Side chains at the interface of a minibinder and an ADP-ribosyltransferase

The starting design is a helical minibinder of 71 residues that lays its first two helices against an NAD(P)(+)--arginine ADP-ribosyltransferase from Cryptodira. All structures and outcomes here come from computed predictions, not from measurements.

Target: MLRPLLIPVMCICLPTWLGTAQAQHVHNLSMVPDAFDDQYIGCVEVMDVIAPELLEVEMSDSSLFSMVWKTAIEKWKDMKTKVSLPGGFGDEHGQAIIAYSDKYKYNNEVFQRIFNEAVRGAGTSQADYMANFQFKALHYYLTRALQLLQGRCEVTHHTPVYQRVSDAVHWSKDDLLRFGYFASLSMKKEKAKRFDTATLFTVHTCFGVHIRSFSHFPDHEEVLIPVHEMFSVFPGTNSSSYVLRSTNRTCSHFNCAYLGKKKNQTCIDNSGGVAFPREMSPSLFGGSVILTHVAALKLFAGF

Starting binder: SLLEKLKKILKAFFDDKDDNGIFPPPKMFRILKRIFKRYRKEFKKNPELKKEFIDLFNKFLGKYLKKKKKK

In silico complex, binder last:
Amino acid sequence: MLRPLLIPVMCICLPTWLGTAQAQHVHNLSMVPDAFDDQYIGCVEVMDVIAPELLEVEMSDSSLFSMVWKTAIEKWKDMKTKVSLPGGFGDEHGQAIIAYSDKYKYNNEVFQRIFNEAVRGAGTSQADYMANFQFKALHYYLTRALQLLQGRCEVTHHTPVYQRVSDAVHWSKDDLLRFGYFASLSMKKEKAKRFDTATLFTVHTCFGVHIRSFSHFPDHEEVLIPVHEMFSVFPGTNSSSYVLRSTNRTCSHFNCAYLGKKKNQTCIDNSGGVAFPREMSPSLFGGSVILTHVAALKLFAGF
Amino acid sequence: SLLEKLKKILKAFFDDKDDNGIFPPPKMFRILKRIFKRYRKEFKKNPELKKEFIDLFNKFLGKYLKKKKKK
């Protein structure tokens, strides 16, 4: 089974057509509204109390996850002495990236695939997330790790990253999309070719993090893209290639779902540095707002 | 503060106003037990914090047992 597993499930249930040129597998580029896309805005301090204990419980409930995480603990001991870390970056953040990067087979299963498939479908409701998602601590720590390590969009967006998928791709003009899982792409185009040559994505990400220093596979030059980054899609140089360009915006249907907040019907824009539309910012900024507006513009002008 | 964080956790685990089938599973009690063990030194240094945490835990446990009996 050499078919790519990063965009799973769509083709397994589809009928096979003999005698037609139609592809059996169709990859619909979408916003993936059922992904578990929590960004933990405003609850990090509370989640930091919960997550270490939640991690231990989830490890005890899954021998595969325990094995992957324990391996990451051991690798992190050496790796952490070789990296410069931002404030707030702790051991569990580094261990989460290492655990995610683990592409080894354990009983013919690749943990990264299992985790990403779970993330892509864990967000049908807050109740479903609470009942059925087995990797809540990993999702938390990995989301936080990427937030703490992200660079400036104008620098990150400049370096393209690559992925190949086996499927024919369907998309609509003017549609936005998200990956809906933690997407591992490579700065090395030849690494993307190893799986399949059906469709090439060239991706310009703003929120992607170069995880080489935290990876089981540093020579892959991996860039890890968060669940919730929004992209525009463009045709590539041929009919089997596409370009994804970050909008420099993120959105999520969940925020602090572990603490009981329900799924939003709308994907809520969480892009911090993006100004609100004018009709959503009424004249709350009366007489003194001009100075505040100028200060906000100056804060973002240096980017 | 640690107390405010603990109150939020207890509310999240046991606040069930709509009875949406969100029943605190045994896993949530395992997490709370581990949190109490982790912060035992802070609780020793601050007996009022320890008492407040135990009181909140018992209040939420009482709500849990009432909901279990209702079913």

Binder helix 1 covers a hydrophobic patch formed by target Val46, Val49 and Ile50 and reaches the target loop bearing Tyr258 and Leu259. Helix 2 presents basic side chains to target Glu53, Glu56 and Asp61. Each variant mutates the binder, starting from the best design so far, and is compared with that design.

We begin with Phe13Val/Arg38Asp. Phe13, in helix 1, rests on target Tyr258, while Arg38, in helix 2, touches target Pro52 and forms a salt bridge with Glu53. Predicted binding is far weaker, and no reliable pose emerges. Aspartate probably repels target Glu53, and valine may be too short to replace the ring.

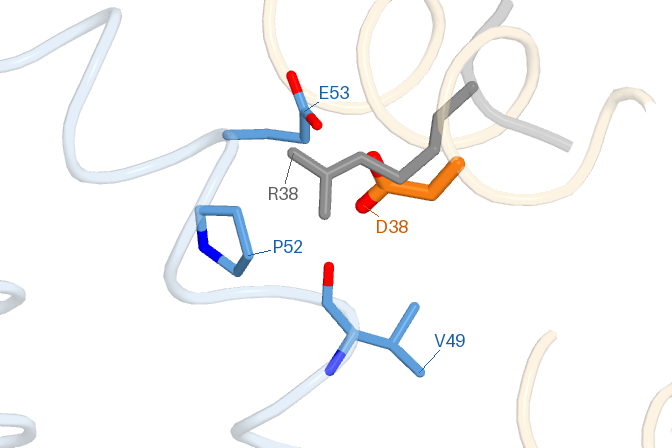
Arg38Asp beside target Val49, Pro52 and Glu53, with the old side chain gray, the new one orange and target residues blue. Only one of the repeated predictions is pictured each time, with dashes for its possible hydrogen bonds; the text follows the consensus of the predictions, so the two can differ.

In Lys5Gln/Phe13Met/Arg30Leu/Arg34Phe, the same ring changes along with three basic residues. Lys5 lies across target Glu45, Val46 and Val49, while Arg30 and Arg34 pair with target Asp61 and Glu53, respectively. By the model, this variant is much less likely to bind. It cannot be placed with confidence, plausibly because hydrophobic groups cannot replace two salt bridges.

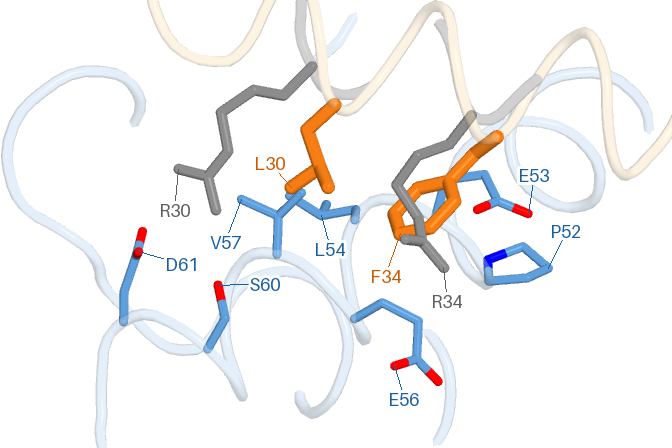
Arg34Phe and Arg30Leu near target Glu53, Glu56, Val57 and Asp61.

Lys8Phe/Ile9Val alters helix 1, where Lys8 touches target Val46 and Ile9 spans the hydrophobic patch. The pair is predicted to destabilize the complex. In a different pose, Phe8 still meets target Val46 but Val9 does not, suggesting that the shorter side chain covers the patch less well.

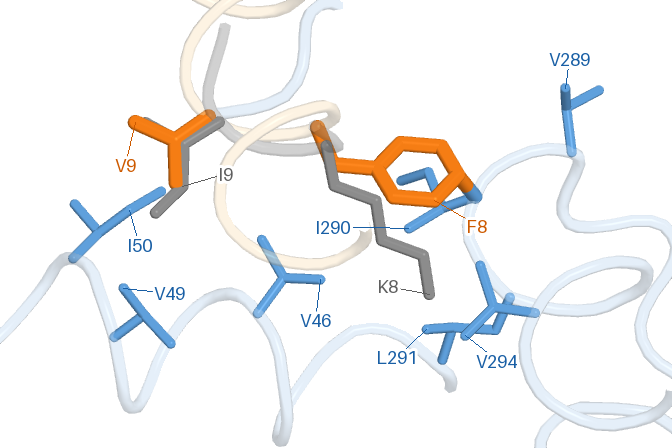
Ile9Val and Lys8Phe with target Val46, Val49 and Ile50.

Next comes Phe13Tyr/Lys27Gln. Phe13 leans on target Tyr258, and Lys27, in helix 2, touches target Val57 and pairs with Asp61. Predicted binding is stronger, and both mutations carry forward. The pose shifts, Tyr13 adds a hydrogen bond to its packing against target Tyr258, and Gln27 keeps only the valine contact. The new hydroxyl may outweigh the lost salt bridge, although neither mutation is tested alone.

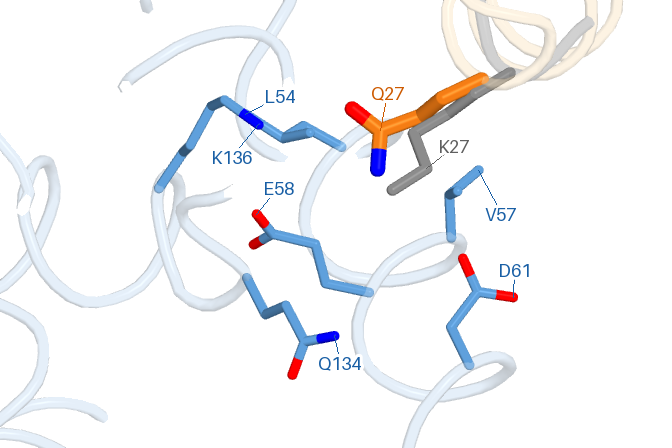
Lys27Gln among target Leu54, Val57, Glu58 and Asp61.

Consider Lys8Glu/Ala12Ser/Asp16Gln/Arg38Lys. Lys8 and Ala12 touch target Val46 and Leu259, respectively, and loop residue Asp16 has no steady partner. Arg38 now engages target Pro52, Glu53 and the Val49 backbone. The set is predicted to stabilize the complex and becomes the best design so far. Positions 8 and 12 keep their partners in a shifted pose, while Lys38 retains just the salt bridge. Gln16 hydrogen-bonds to target Gln126 and the Tyr258 backbone and rests on Gly260. Binder Met28 gains target Met130, as binder Ile35 leaves target Val49. Anchoring the loop is a plausible benefit, though the four effects cannot be separated.

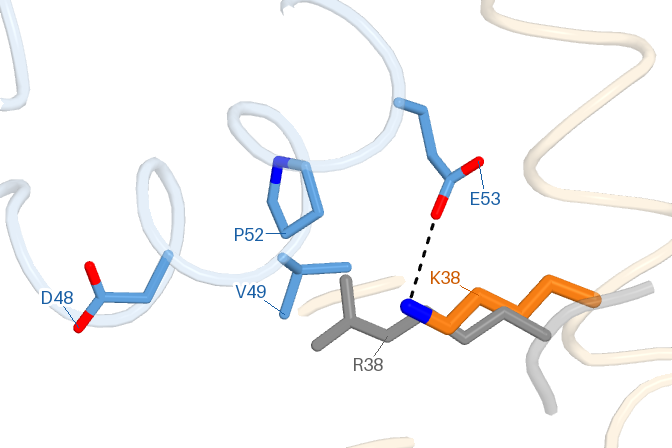
Arg38Lys near target Val49, Pro52 and Glu53.

Ile9Val/Tyr39Val changes two residues that share target Val49, with Ile9 also covering target Val46 and Ile50. Predicted binding weakens sharply. The binder shifts, Val9 holds only target Ile50, Val39 has no steady contact, and binder Tyr13 loses its hydrogen bond. The valines seem too small to fill this surface.

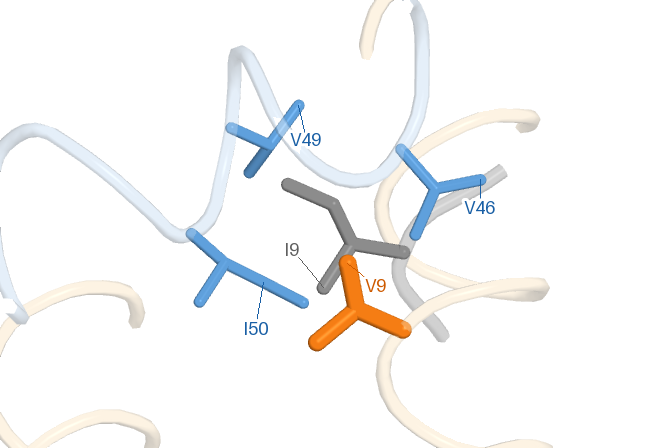
Ile9Val against target Val46, Val49 and Ile50.

In Leu6Tyr/Gln16Tyr, one mutation replaces a helix 1 leucine that grazes target Val49, and the other replaces the glutamine bonded to target Gln126 and Tyr258. The model finds binding far less likely. Tyr6 has no lasting partner, Tyr16 settles on target Met130, and binder Tyr13 and Tyr39 lose their contacts. A bulky ring probably cannot reproduce the hydrogen bonds of glutamine's amide.

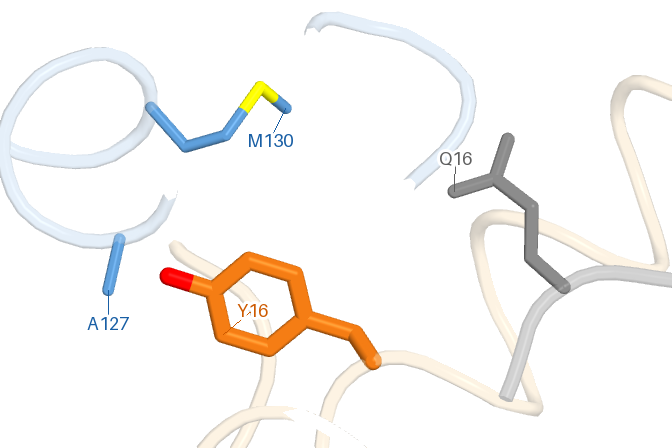
Gln16Tyr with target Ala127 and Met130.

Now take Lys5Val/Arg30Lys. At this stage Lys5 touches target Glu45 and Val49, while Arg30 meets target Val57, hydrogen-bonds to Ser60 and pairs with Asp61. This variant is more likely to bind, by the model, and both mutations are kept. Val5 adds target Val46, and Lys30 gives up the hydrogen bond but preserves the salt bridge. Binder Gln27 gains packing with target Leu54 and a hydrogen bond to Glu58. Valine may suit the hydrophobic patch while lysine supplies the same charge as arginine.

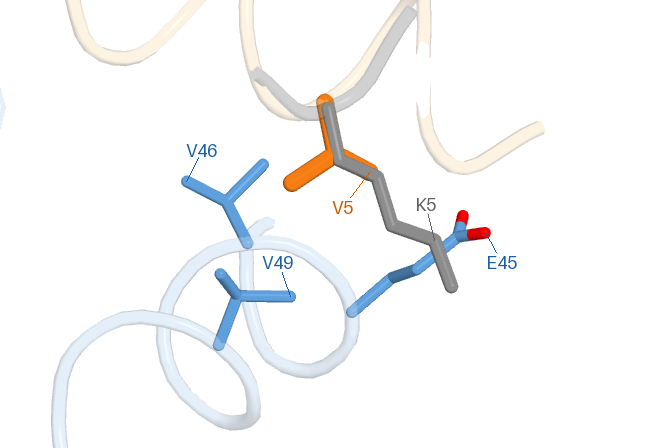
Lys5Val beside target Glu45, Val46 and Val49.

Glu8Lys/Met28Leu/Lys30Glu/Lys38Phe involves both helices. Glu8 touches target Val46, Met28 touches target Met130, and the two lysines pair with target Asp61 and Glu53. Predicted binding is weaker. In a different pose, Lys8 pairs with target Glu45 and Phe38 lies on target Pro52, Glu53 and Glu56, but Leu28 and Glu30 have no steady partners. The new contacts apparently do not repay the losses along helix 2.

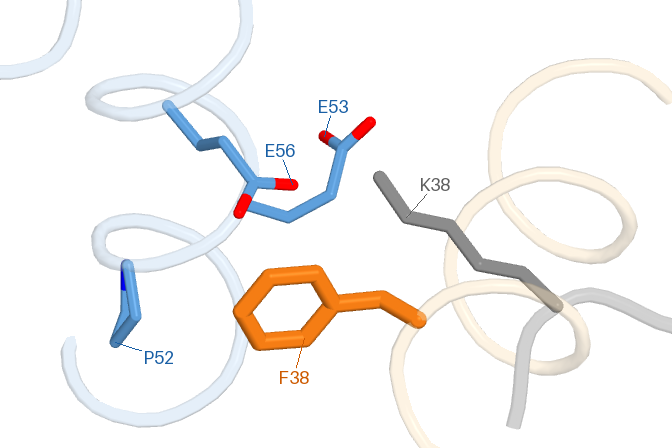
Lys38Phe near target Pro52, Glu53 and Glu56.

With Leu2Ala/Glu8Asp/Ser12Arg/Ile35Glu, the old contacts are modest. Glu8 and Ser12 rest on target Val46 and Leu259, Leu2 brushes target Val49, and Ile35 skims target Ile50 and Glu53. The set is predicted to destabilize the complex severely. No dependable pose is available to explain why, though Glu35 would plausibly put a negative charge too near target Glu53.

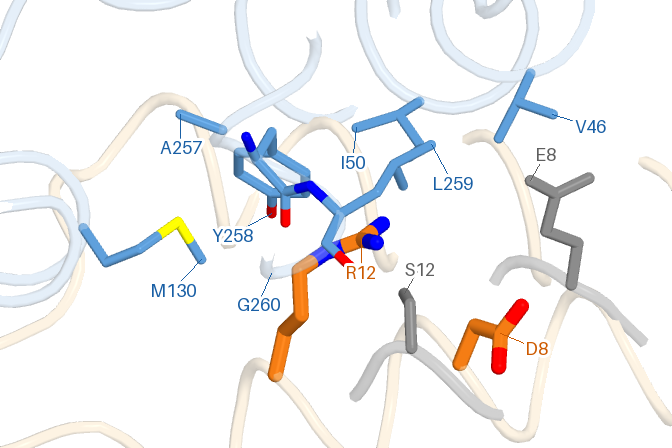
Glu8Asp and Ser12Arg with target Val46, Tyr258 and Leu259.

Lys7Glu/Met28Gln changes a helix 1 lysine without a steady partner and the methionine resting on target Met130. Modelled binding weakens. Glu7 stays free and Gln28 keeps the contact, but binder Tyr13 leaves target Tyr258 and binder Pro25 leaves target Ala131. The cost may lie in this shift, even though binder Ile35 gains packing.

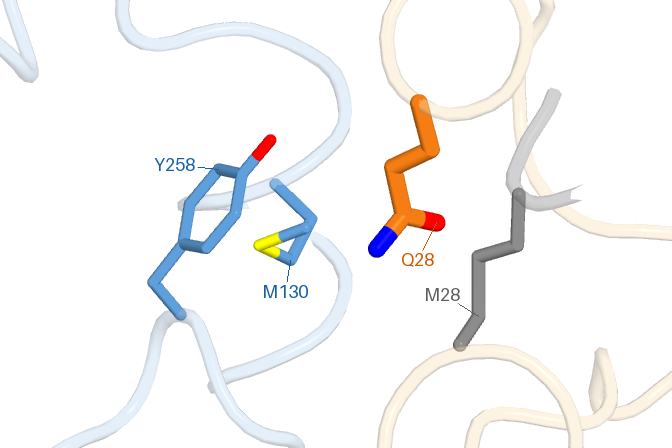
Met28Gln beside target Met130 and Tyr258.

Gly21Asn/Phe57Tyr alters a loop position and a helix 3 position, neither in steady contact with the target. The variant is less likely to bind, by the model. Asn21 only grazes target Lys262, and Tyr57 stays off the interface. Binder Tyr13 moves its hydrogen bond to the backbone of target Tyr258, binder Gln16 loses target Gln126, and binder Ile9 loses target Val49. Glycine may allow a loop shape that supports the earlier pose, but the contacts do not establish this.

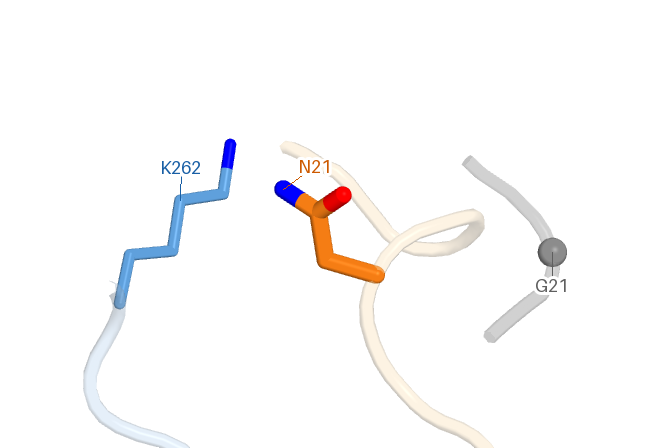
Gly21Asn near target Lys262.

In Ser12Leu/Arg34Lys, the original serine touches target Leu259, and the arginine lies along target Glu53 and Glu56, pairing with the former. Predicted binding is much weaker. Leu12 reaches target Arg278 as well, and Lys34 switches its salt bridge to target Glu56. Binder Tyr13 loses target Tyr258, and binder Gln16 loses target Gln126. Either the added bulk or the relocated bridge could draw the binder out of position.

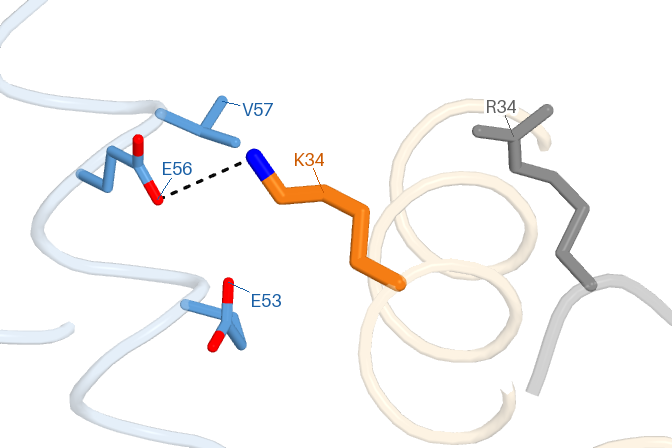
Arg34Lys with target Glu53, Glu56 and Val57.

Ile31Val/Lys45Gly falls within helix 2. Ile31 sits against target Glu53, Leu54 and Val57, whereas binder Lys45 has no steady partner. Predicted binding is essentially unchanged, and the mutations are not kept. Val31 holds both hydrophobic contacts, Gly45 stays free, and binder Ile35 takes up target Glu53, perhaps compensating for the missing methyl group.

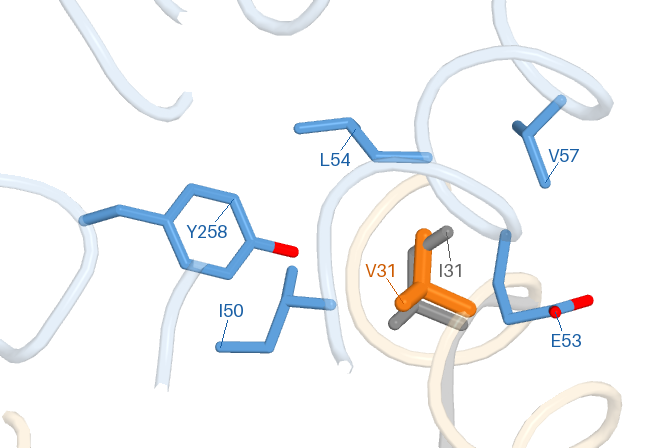
Ile31Val among target Glu53, Leu54 and Val57.

Lys30Phe/Arg34Met replaces the residues paired with target Asp61 and Glu53. The model predicts a greatly destabilized complex and offers no trustworthy pose. As with the earlier hydrophobic pair at these positions, lost charge complementarity is the likely cause.

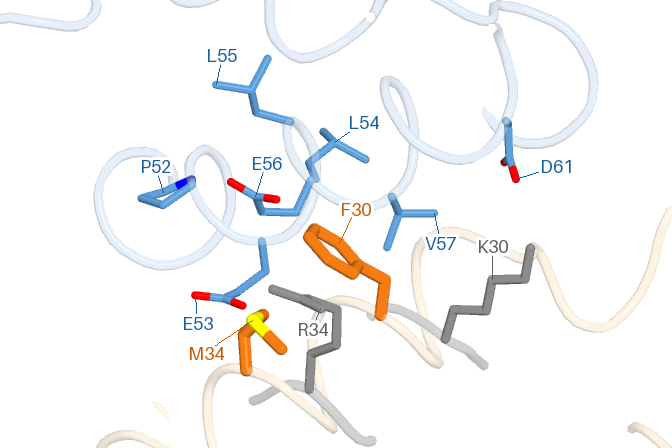
Arg34Met and Lys30Phe near target Glu53, Glu56, Val57 and Asp61.

The best design overall is Lys5Val/Lys8Glu/Ala12Ser/Phe13Tyr/Asp16Gln/Lys27Gln/Arg30Lys/Arg38Lys. Its interface is modelled with confidence, and its predicted binding is far stronger than that of the starting design.

Final binder: SLLEVLKEILKSYFDQKDDNGIFPPPQMFKILKRIFKKYRKEFKKNPELKKEFIDLFNKFLGKYLKKKKKK

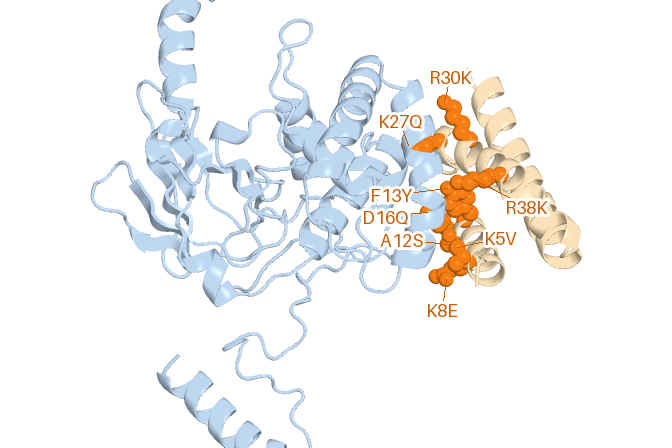
The final complex, with the target pale blue, the binder pale orange and side chains that differ from the start as orange spheres.

The predictions favor a binder that serves three regions of this target. Over the hydrophobic patch, they favor binder Val5, Ile9 and Tyr39. At the target loop around Tyr258, they favor a small residue at binder position 12, with Tyr13 and Gln16 supplying hydrogen bonds, while binder Phe23, Pro25 and Met28 gather around target Met130. Along the acidic target helix, they favor positive charges at binder positions 30, 34 and 38, a hydrogen-bonding glutamine at 27 and a branched hydrophobic residue at 31. Lysine serves at 30 and 38, while arginine is the safer choice at 34.

Because every variant combines mutations, advice about single positions remains an inference. With that caution, the predictions argue against shrinking binder Ile9, adding bulk at 12 or 16, placing acidic or hydrophobic residues at 30, 34 or 38, and making changes elsewhere that pull binder Tyr13 away from target Tyr258.